# Tuning a nanobody against an antibiotic biosynthesis monooxygenase

The target was an antibiotic biosynthesis monooxygenase from Actinomycetes. The site combined a helical face, a proline-containing loop and the strand following that loop.

Target sequence: MTSKDTVAVLIEIHANAGQERQARDALLHAIQTSDKPGLVSSTEYEDLDDSGAFYAVQVWESEDAFHAHMKDAAENGMNEAIKVLREPPKTAVLRALG

Starting nanobody: EVQLVESGGGLVKPGGSLRLSCAASGFTFSDRAMAWFRQAPGKEREFVSAISAYGSTEYADSVKGRFTISRDNAKNSLYLQMNSLRAEDTAVYYCAAGDGPRLYPQDYLYLVWGQGTLVTVSS

Computed backbone of the complex, before any changes:
Amino acid sequence: MTSKDTVAVLIEIHANAGQERQARDALLHAIQTSDKPGLVSSTEYEDLDDSGAFYAVQVWESEDAFHAHMKDAAENGMNEAIKVLREPPKTAVLRALG
Amino acid sequence: EVQLVESGGGLVKPGGSLRLSCAASGFTFSDRAMAWFRQAPGKEREFVSAISAYGSTEYADSVKGRFTISRDNAKNSLYLQMNSLRAEDTAVYYCAAGDGPRLYPQDYLYLVWGQGTLVTVSS
């Protein structure tokens, strides 16, 4: 496999009003707690203008690795983390231009 | 608040047609891929069709040429036109919303699900 199969996933979440810390903590906890085969890197960000908005940029060895992770997450209770969000997480699957 | 509600199911004879609708609320509909899945009694849920946020479509081989998926972003609605119905199309049909704009046939990439609408194709 070459770096041509590598994808980035931009994840965007928006907390319910008053649950900003819980949403932030859920995003960070999800990164820290489980083996994620094929995950190359993950960096988490907060929006400097919107205290309820958080982002993650993840790099995966392949889109298939990311999909396998999503399947595992769905089986292991991702729905609880979604409850502190005002809408479901939004993702973009991206390829590096450089 | 986040909700998908299917309608339009019913009893139809083989060869007949039905049009399913799905009304979405509580999220930005236009930014997400949308899909139909179905589940017959005693069987696993299976992919039927999906439409991306950009309008591209995919169909399971078993429904190609007979079913047409469409969306109306102004009405926050997803549709499935089902023609030439067969007994094997009998199932509960579910509307689902994706995690982003790209369509996928895998159900675990869809985050929001409706309650389903029953389609029965019987003589």

All structures and changes in binding here were computed, not measured. Numbering runs sequentially along each chain.

In the starting model, the nanobody's CDR3 covered the helical face: R102 and Y104 bonded to target E63, while Y104, Y108 and L109 lay against target H67. Binder D99 met the strand at T91, and binder D31 formed a salt bridge with K90. The nanobody's V2, F27, R32, L111 and V112 surrounded target P88. Every mutation below was made in the nanobody.

## 1. T28->R and D99->E

T28 in CDR1 made a backbone hydrogen bond to target E87, and D99 in CDR3 bonded to target T91 through both backbone and side chain. The predicted verdict on the pair was a loss. No reliable pose emerged, so contacts could not explain it, and neither mutation could be singled out.

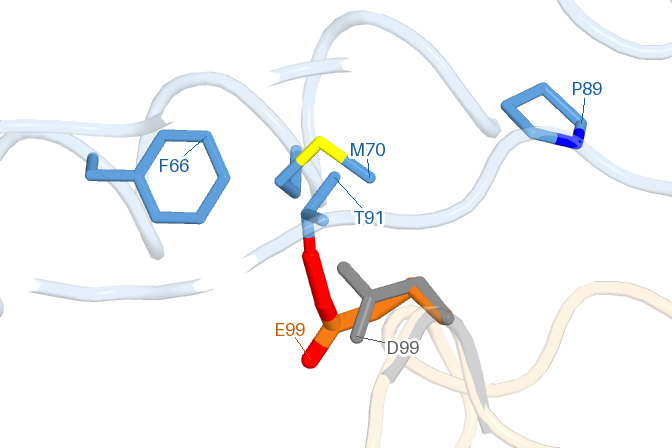
D99->E near target F66, M70, P89 and T91, with the old side chain gray, the new one orange and target residues blue. These views use one predicted model apiece and draw its polar contacts as dashes; the text goes by what most predictions agree on, which may be fewer bonds.

## 2. R32->Y and L103->P

R32 in CDR1 hydrogen-bonded to the backbone of target P88 and P89, while L103 in CDR3 had no stable contact. This candidate was predicted to bind far less tightly than the start, and it could not be placed with confidence. Losing arginine's hydrogen bonds or constraining CDR3 with proline might each have been responsible.

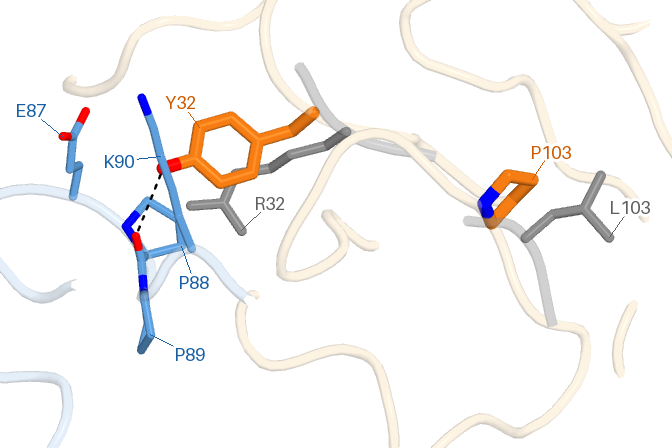
R32->Y and L103->P, with target E87, P88, P89 and K90.

## 3. D99->L

D99 rested against the target strand, hydrogen-bonded to T91. When leucine was introduced, predicted binding improved, making this the best design so far.

L99 kept the backbone pairing with T91 and also reached target M70, although binder T28 lost its bond to E87. A nonpolar side chain probably suited the methionine's surroundings better than a carboxylate, which is costly to remove from water.

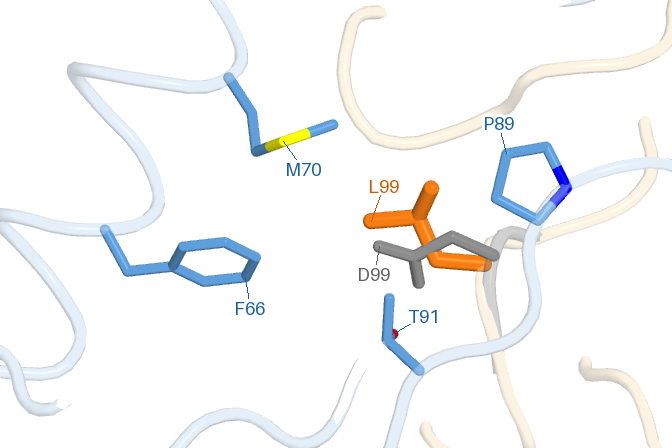
D99->L beside target F66, M70, P89 and T91.

## 4. G26->T and Y104->R

G26 in CDR1 only grazed target R86 and E87. Y104 hydrogen-bonded to target E63 and leaned on H67. The computed verdict was a loss.

T26 remained peripheral, and binder L99 gained contact with P89. R104 formed a salt bridge with E63 but gave up H67, suggesting that a charge pair did not replace aromatic packing, though T26 could also have contributed.

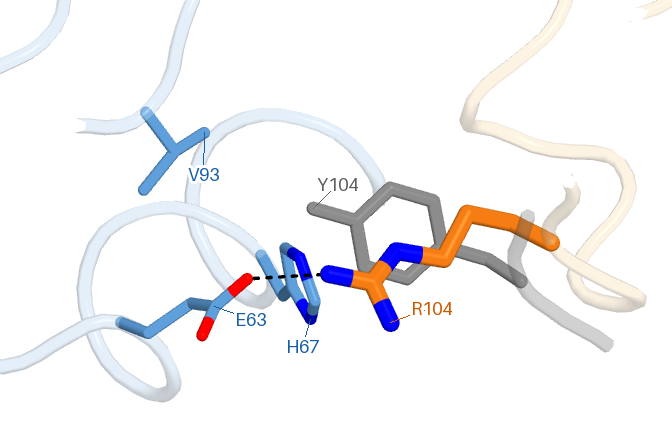
Y104->R with target E63, H67 and V93.

## 5. Y108->F

Y108 in CDR3 lay against target H67 and K71. Taken alone, removing its hydroxyl was predicted to tighten binding, so F108 joined L99 in the best design so far.

The ring now touched M70 as well, and binder T28 regained its bond to E87. Phenylalanine may have settled more easily on this helical surface without a polar group to accommodate.

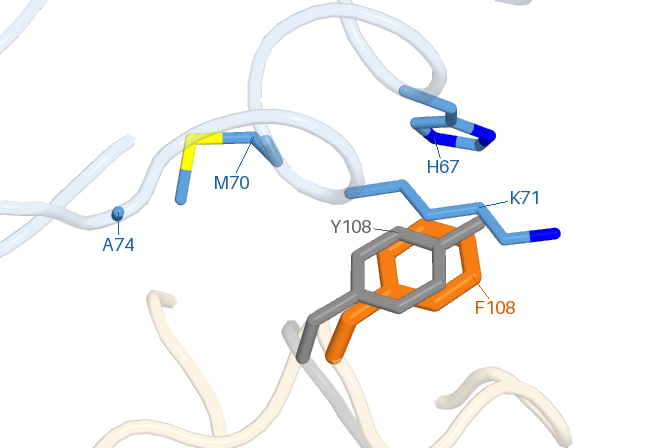
Y108->F against target H67, M70, K71 and A74.

## 6. L109->G

L109 in CDR3 covered target H67 and M70. With glycine in its place, modelled binding declined.

G109 scarcely reached M70. Binder Y104 picked up that methionine but lost its bond to E63, and L99 no longer packed against T91. The leucine probably both buried target surface and steadied its neighbors.

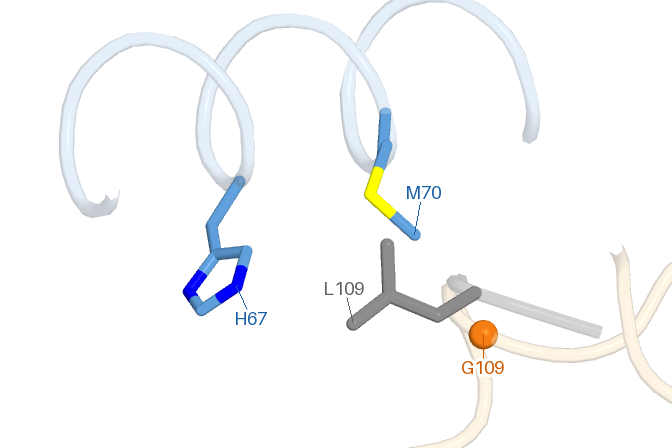
L109->G beside target H67 and M70.

## 7. L99->S

L99 sat against target T91 and paired with its backbone. Serine's predicted verdict was a loss.

S99 kept both interactions and added a hydrogen bond to T91, while binder T28 lost its bond to E87. Nonpolar bulk seemed to be worth more here than an extra polar contact.

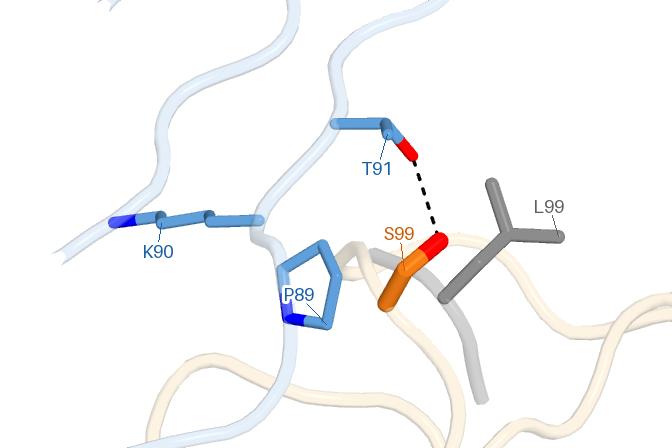
L99->S next to target P89, K90 and T91.

## 8. L99->Y

The same leucine, in contact with target T91, was next exchanged for tyrosine. This variant was predicted to bind more tightly, and Y99 was carried forward with F108.

Tyrosine reached target F66, H67, M70, T91 and V93, and hydrogen-bonded to H67. The backbone pairing with T91 disappeared, as did binder T28's bond to E87. Filling the space between helix and strand with a large ring likely outweighed those losses.

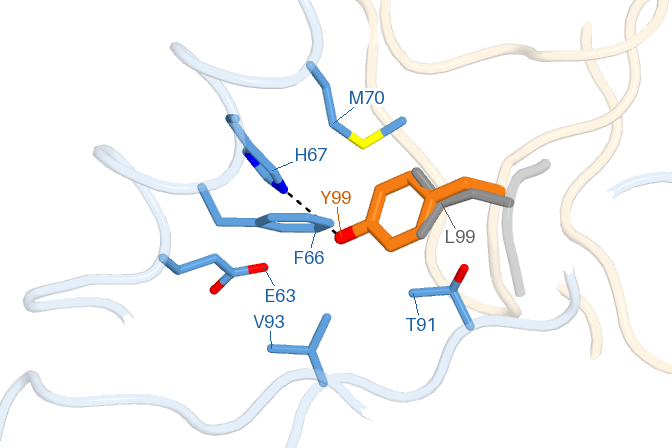
L99->Y among target E63, F66, H67, M70, T91 and V93.

## 9. F108->I

F108 now rested on target H67 and K71. When isoleucine went in, predicted binding fell sharply.

There was no dependable pose to inspect. Since both tyrosine and phenylalanine had been accommodated, the position may have needed a flat ring, whose shape and reach a branched aliphatic residue cannot match.

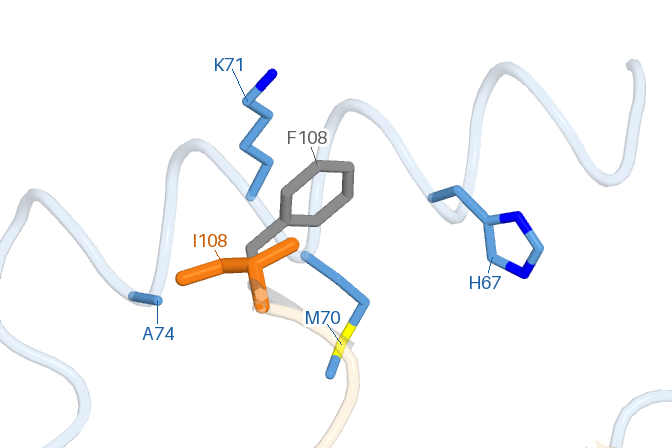
F108->I with target H67, M70, K71 and A74.

## 10. T28->H and L111->W

T28 had no persistent contact at this stage, and L111 in CDR3 only brushed target M70, M78, P88 and P89. The pair's computed verdict was a loss.

W111 packed against M70, I82 and P89, while H28 skimmed E87. The added packing did not explain the result. Tryptophan may have been too bulky, or histidine may have carried the cost.

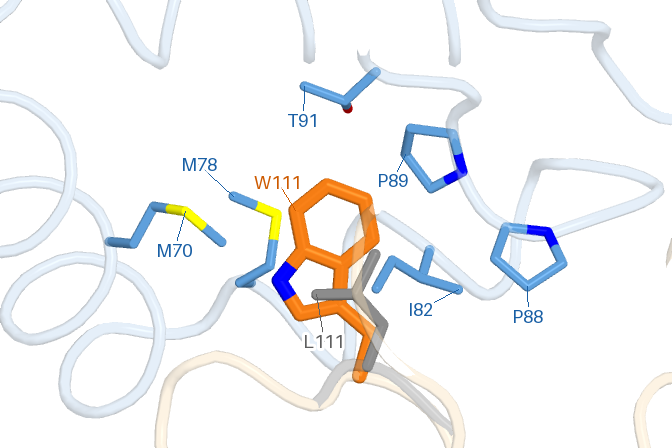
L111->W among target M70, M78, I82, P88, P89 and T91.

## 11. G26->K

G26 made only glancing contact with target R86, E87 and P88. On its own, the lysine variant was predicted to bind about as tightly as the best design so far, and it was not kept. K26 hardly touched R86 and E87 and formed no salt bridge, probably leaving its charge in solvent.

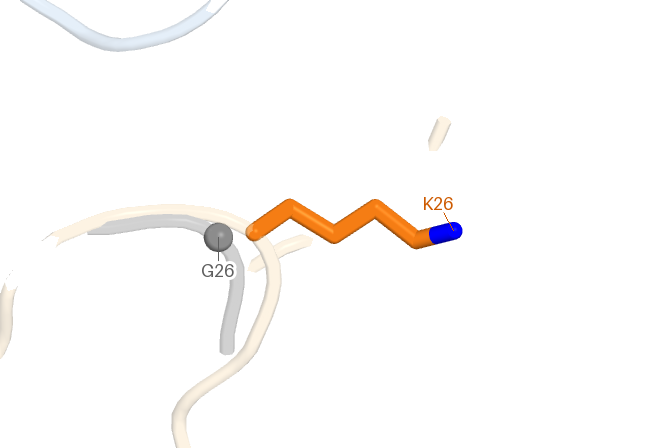
G26->K, with no target residue close enough to draw.

## 12. T28->Y and Y104->R

T28 still lacked a steady partner, whereas Y104 engaged target E63 and H67. With both mutations introduced, predicted binding dropped steeply.

The pose was too uncertain to interpret. Both candidates containing R104 had now lost ground, which hinted at a preference for tyrosine, but neither tested that mutation alone.

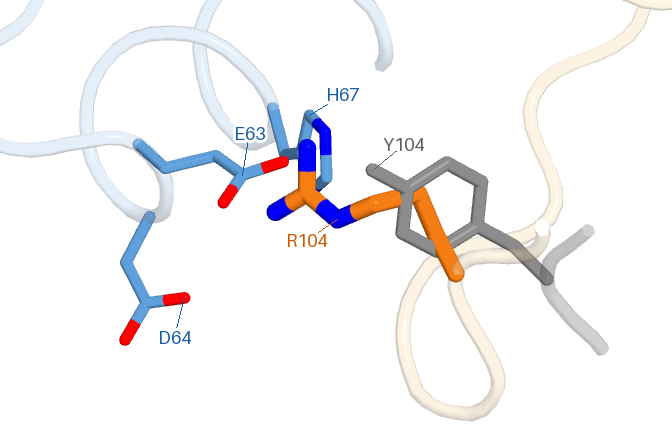
Y104->R laid onto the earlier design's pose, near target E63, D64 and H67.

## 13. G26->H

G26 remained at the fringe of target R86, E87 and P88. Histidine's predicted verdict was neutral, so glycine stayed. Like lysine, H26 merely grazed R86 and E87, apparently adding too little contact to matter.

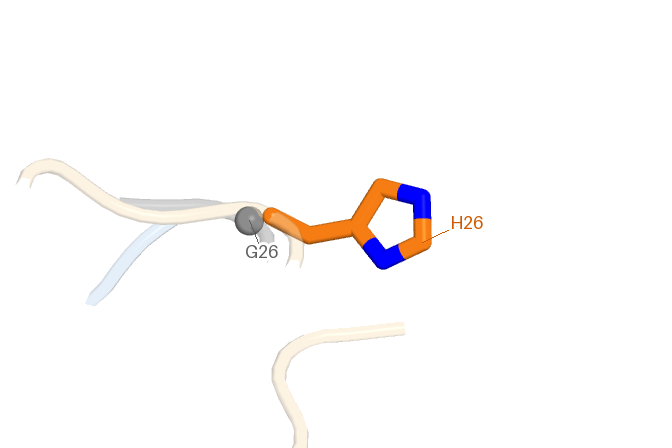
G26->H, with no target residue near enough to be shown.

## 14. G26->F and F27->G

In CDR1, G26 skirted the target loop while F27 lay against P88. Taken together, these mutations were predicted to tighten binding, and both entered the best design so far.

F26 packed against target E87 and P88, G27 had no stable contact, and framework residue V2 gained target I82. The ring may have fitted the loop better one position earlier, perhaps helped by glycine's flexibility, but neither mutation was isolated.

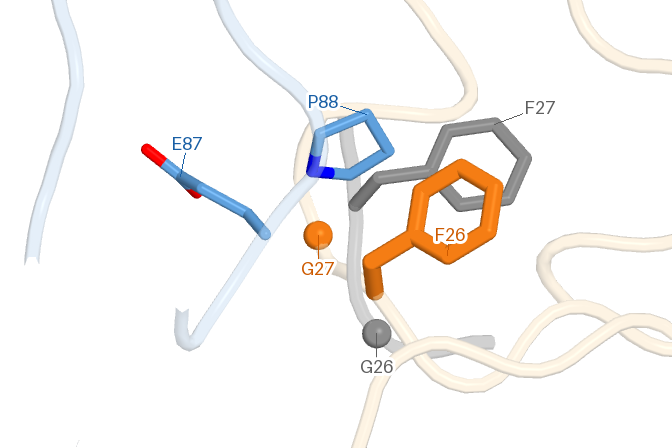
G26->F and F27->G beside target E87 and P88.

## 15. T28->H and V112->E

T28 now leaned on target E87, and V112 in CDR3 on P88. When both were replaced, modelled binding declined severely.

H28 only brushed E87, while E112 still touched P88. Binder V2 lost I82, E87 and P88, and new contacts elsewhere (binder Q3 to the R86 backbone, F108 to M70, L111 to I82) did not compensate. A charge may have disrupted the nonpolar cluster around P88, although H28 could have shared the blame.

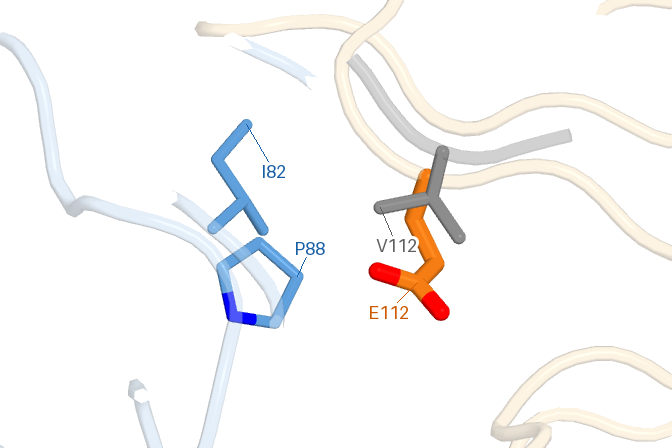
V112->E near target I82 and P88.

## 16. Y104->S and F108->Y

Y104 bonded to target E63 and covered H67, while F108 touched K71. The computed verdict was a loss.

S104 made no lasting contact, and Y108 stayed on K71. Binder Y99 gained backbone pairing with T91 but stopped packing against H67. Uncovering H67 was a plausible cost, as was restoring the hydroxyl removed in candidate 5.

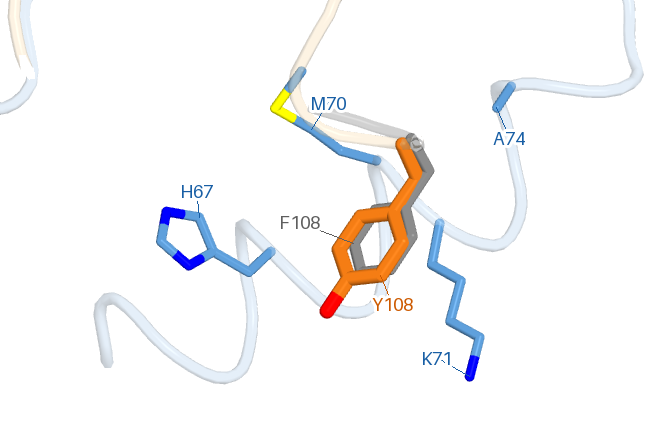
F108->Y against target H67, M70, K71 and A74.

## 17. T28->I

T28 lay against target E87. Taken alone, the isoleucine variant was predicted to bind about as well as the best design so far, and it was not adopted.

I28 made only faint contact with E87, and binder R32 lost its bond to the P88 backbone. Neither interaction appeared decisive here.

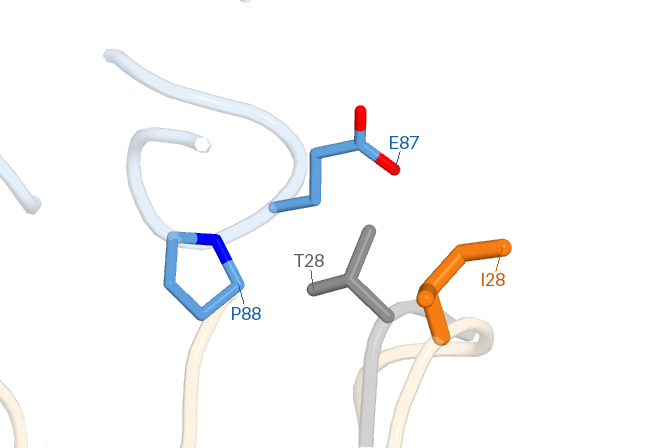
T28->I beside target E87 and P88.

## The final design and what the predictions favored

Candidate 14 was the overall best. It carried G26->F, F27->G, D99->Y and Y108->F, had a confidently modelled interface, and was predicted to bind far better than the start.

Final sequence: EVQLVESGGGLVKPGGSLRLSCAASFGTFSDRAMAWFRQAPGKEREFVSAISAYGSTEYADSVKGRFTISRDNAKNSLYLQMNSLRAEDTAVYYCAAGYGPRLYPQDFLYLVWGQGTLVTVSS

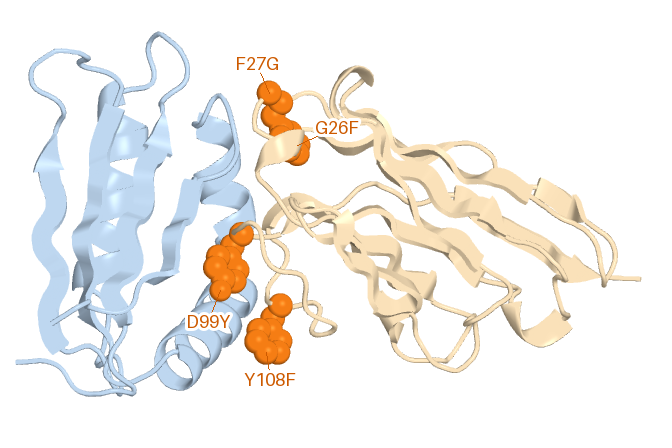
The final complex, with the target pale blue, the binder pale orange and side chains that differ from the start as orange spheres.

Along the target's helix and strand, the predictions favored aromatic and nonpolar packing. The clearest evidence came from single mutations in the binder: tyrosine at 99 to span target F66, H67, M70, T91 and V93, phenylalanine at 108 against K71, and leucine retained at 109 over H67 and M70. Keeping binder Y104 beside E63 and H67 also looked preferable, though only from paired mutations.

Around target P88, the predictions favored binder F26 together with G27, alongside the existing V2, R32, L111 and V112. The salt bridges from binder D31 to K90 and R102 to E63 were present at both start and finish, but their importance was never tested.

The changes to avoid, on these predictions, were small polar or acidic residues at binder position 99, isoleucine at 108 and glycine at 109. Tyrosine at 32, proline at 103, arginine or serine at 104, tryptophan at 111 and glutamate at 112 were suspect but never isolated, and no candidate that changed T28 came out ahead. Overall, this site seemed to reward a well-placed ring more than an added hydrogen bond or charge.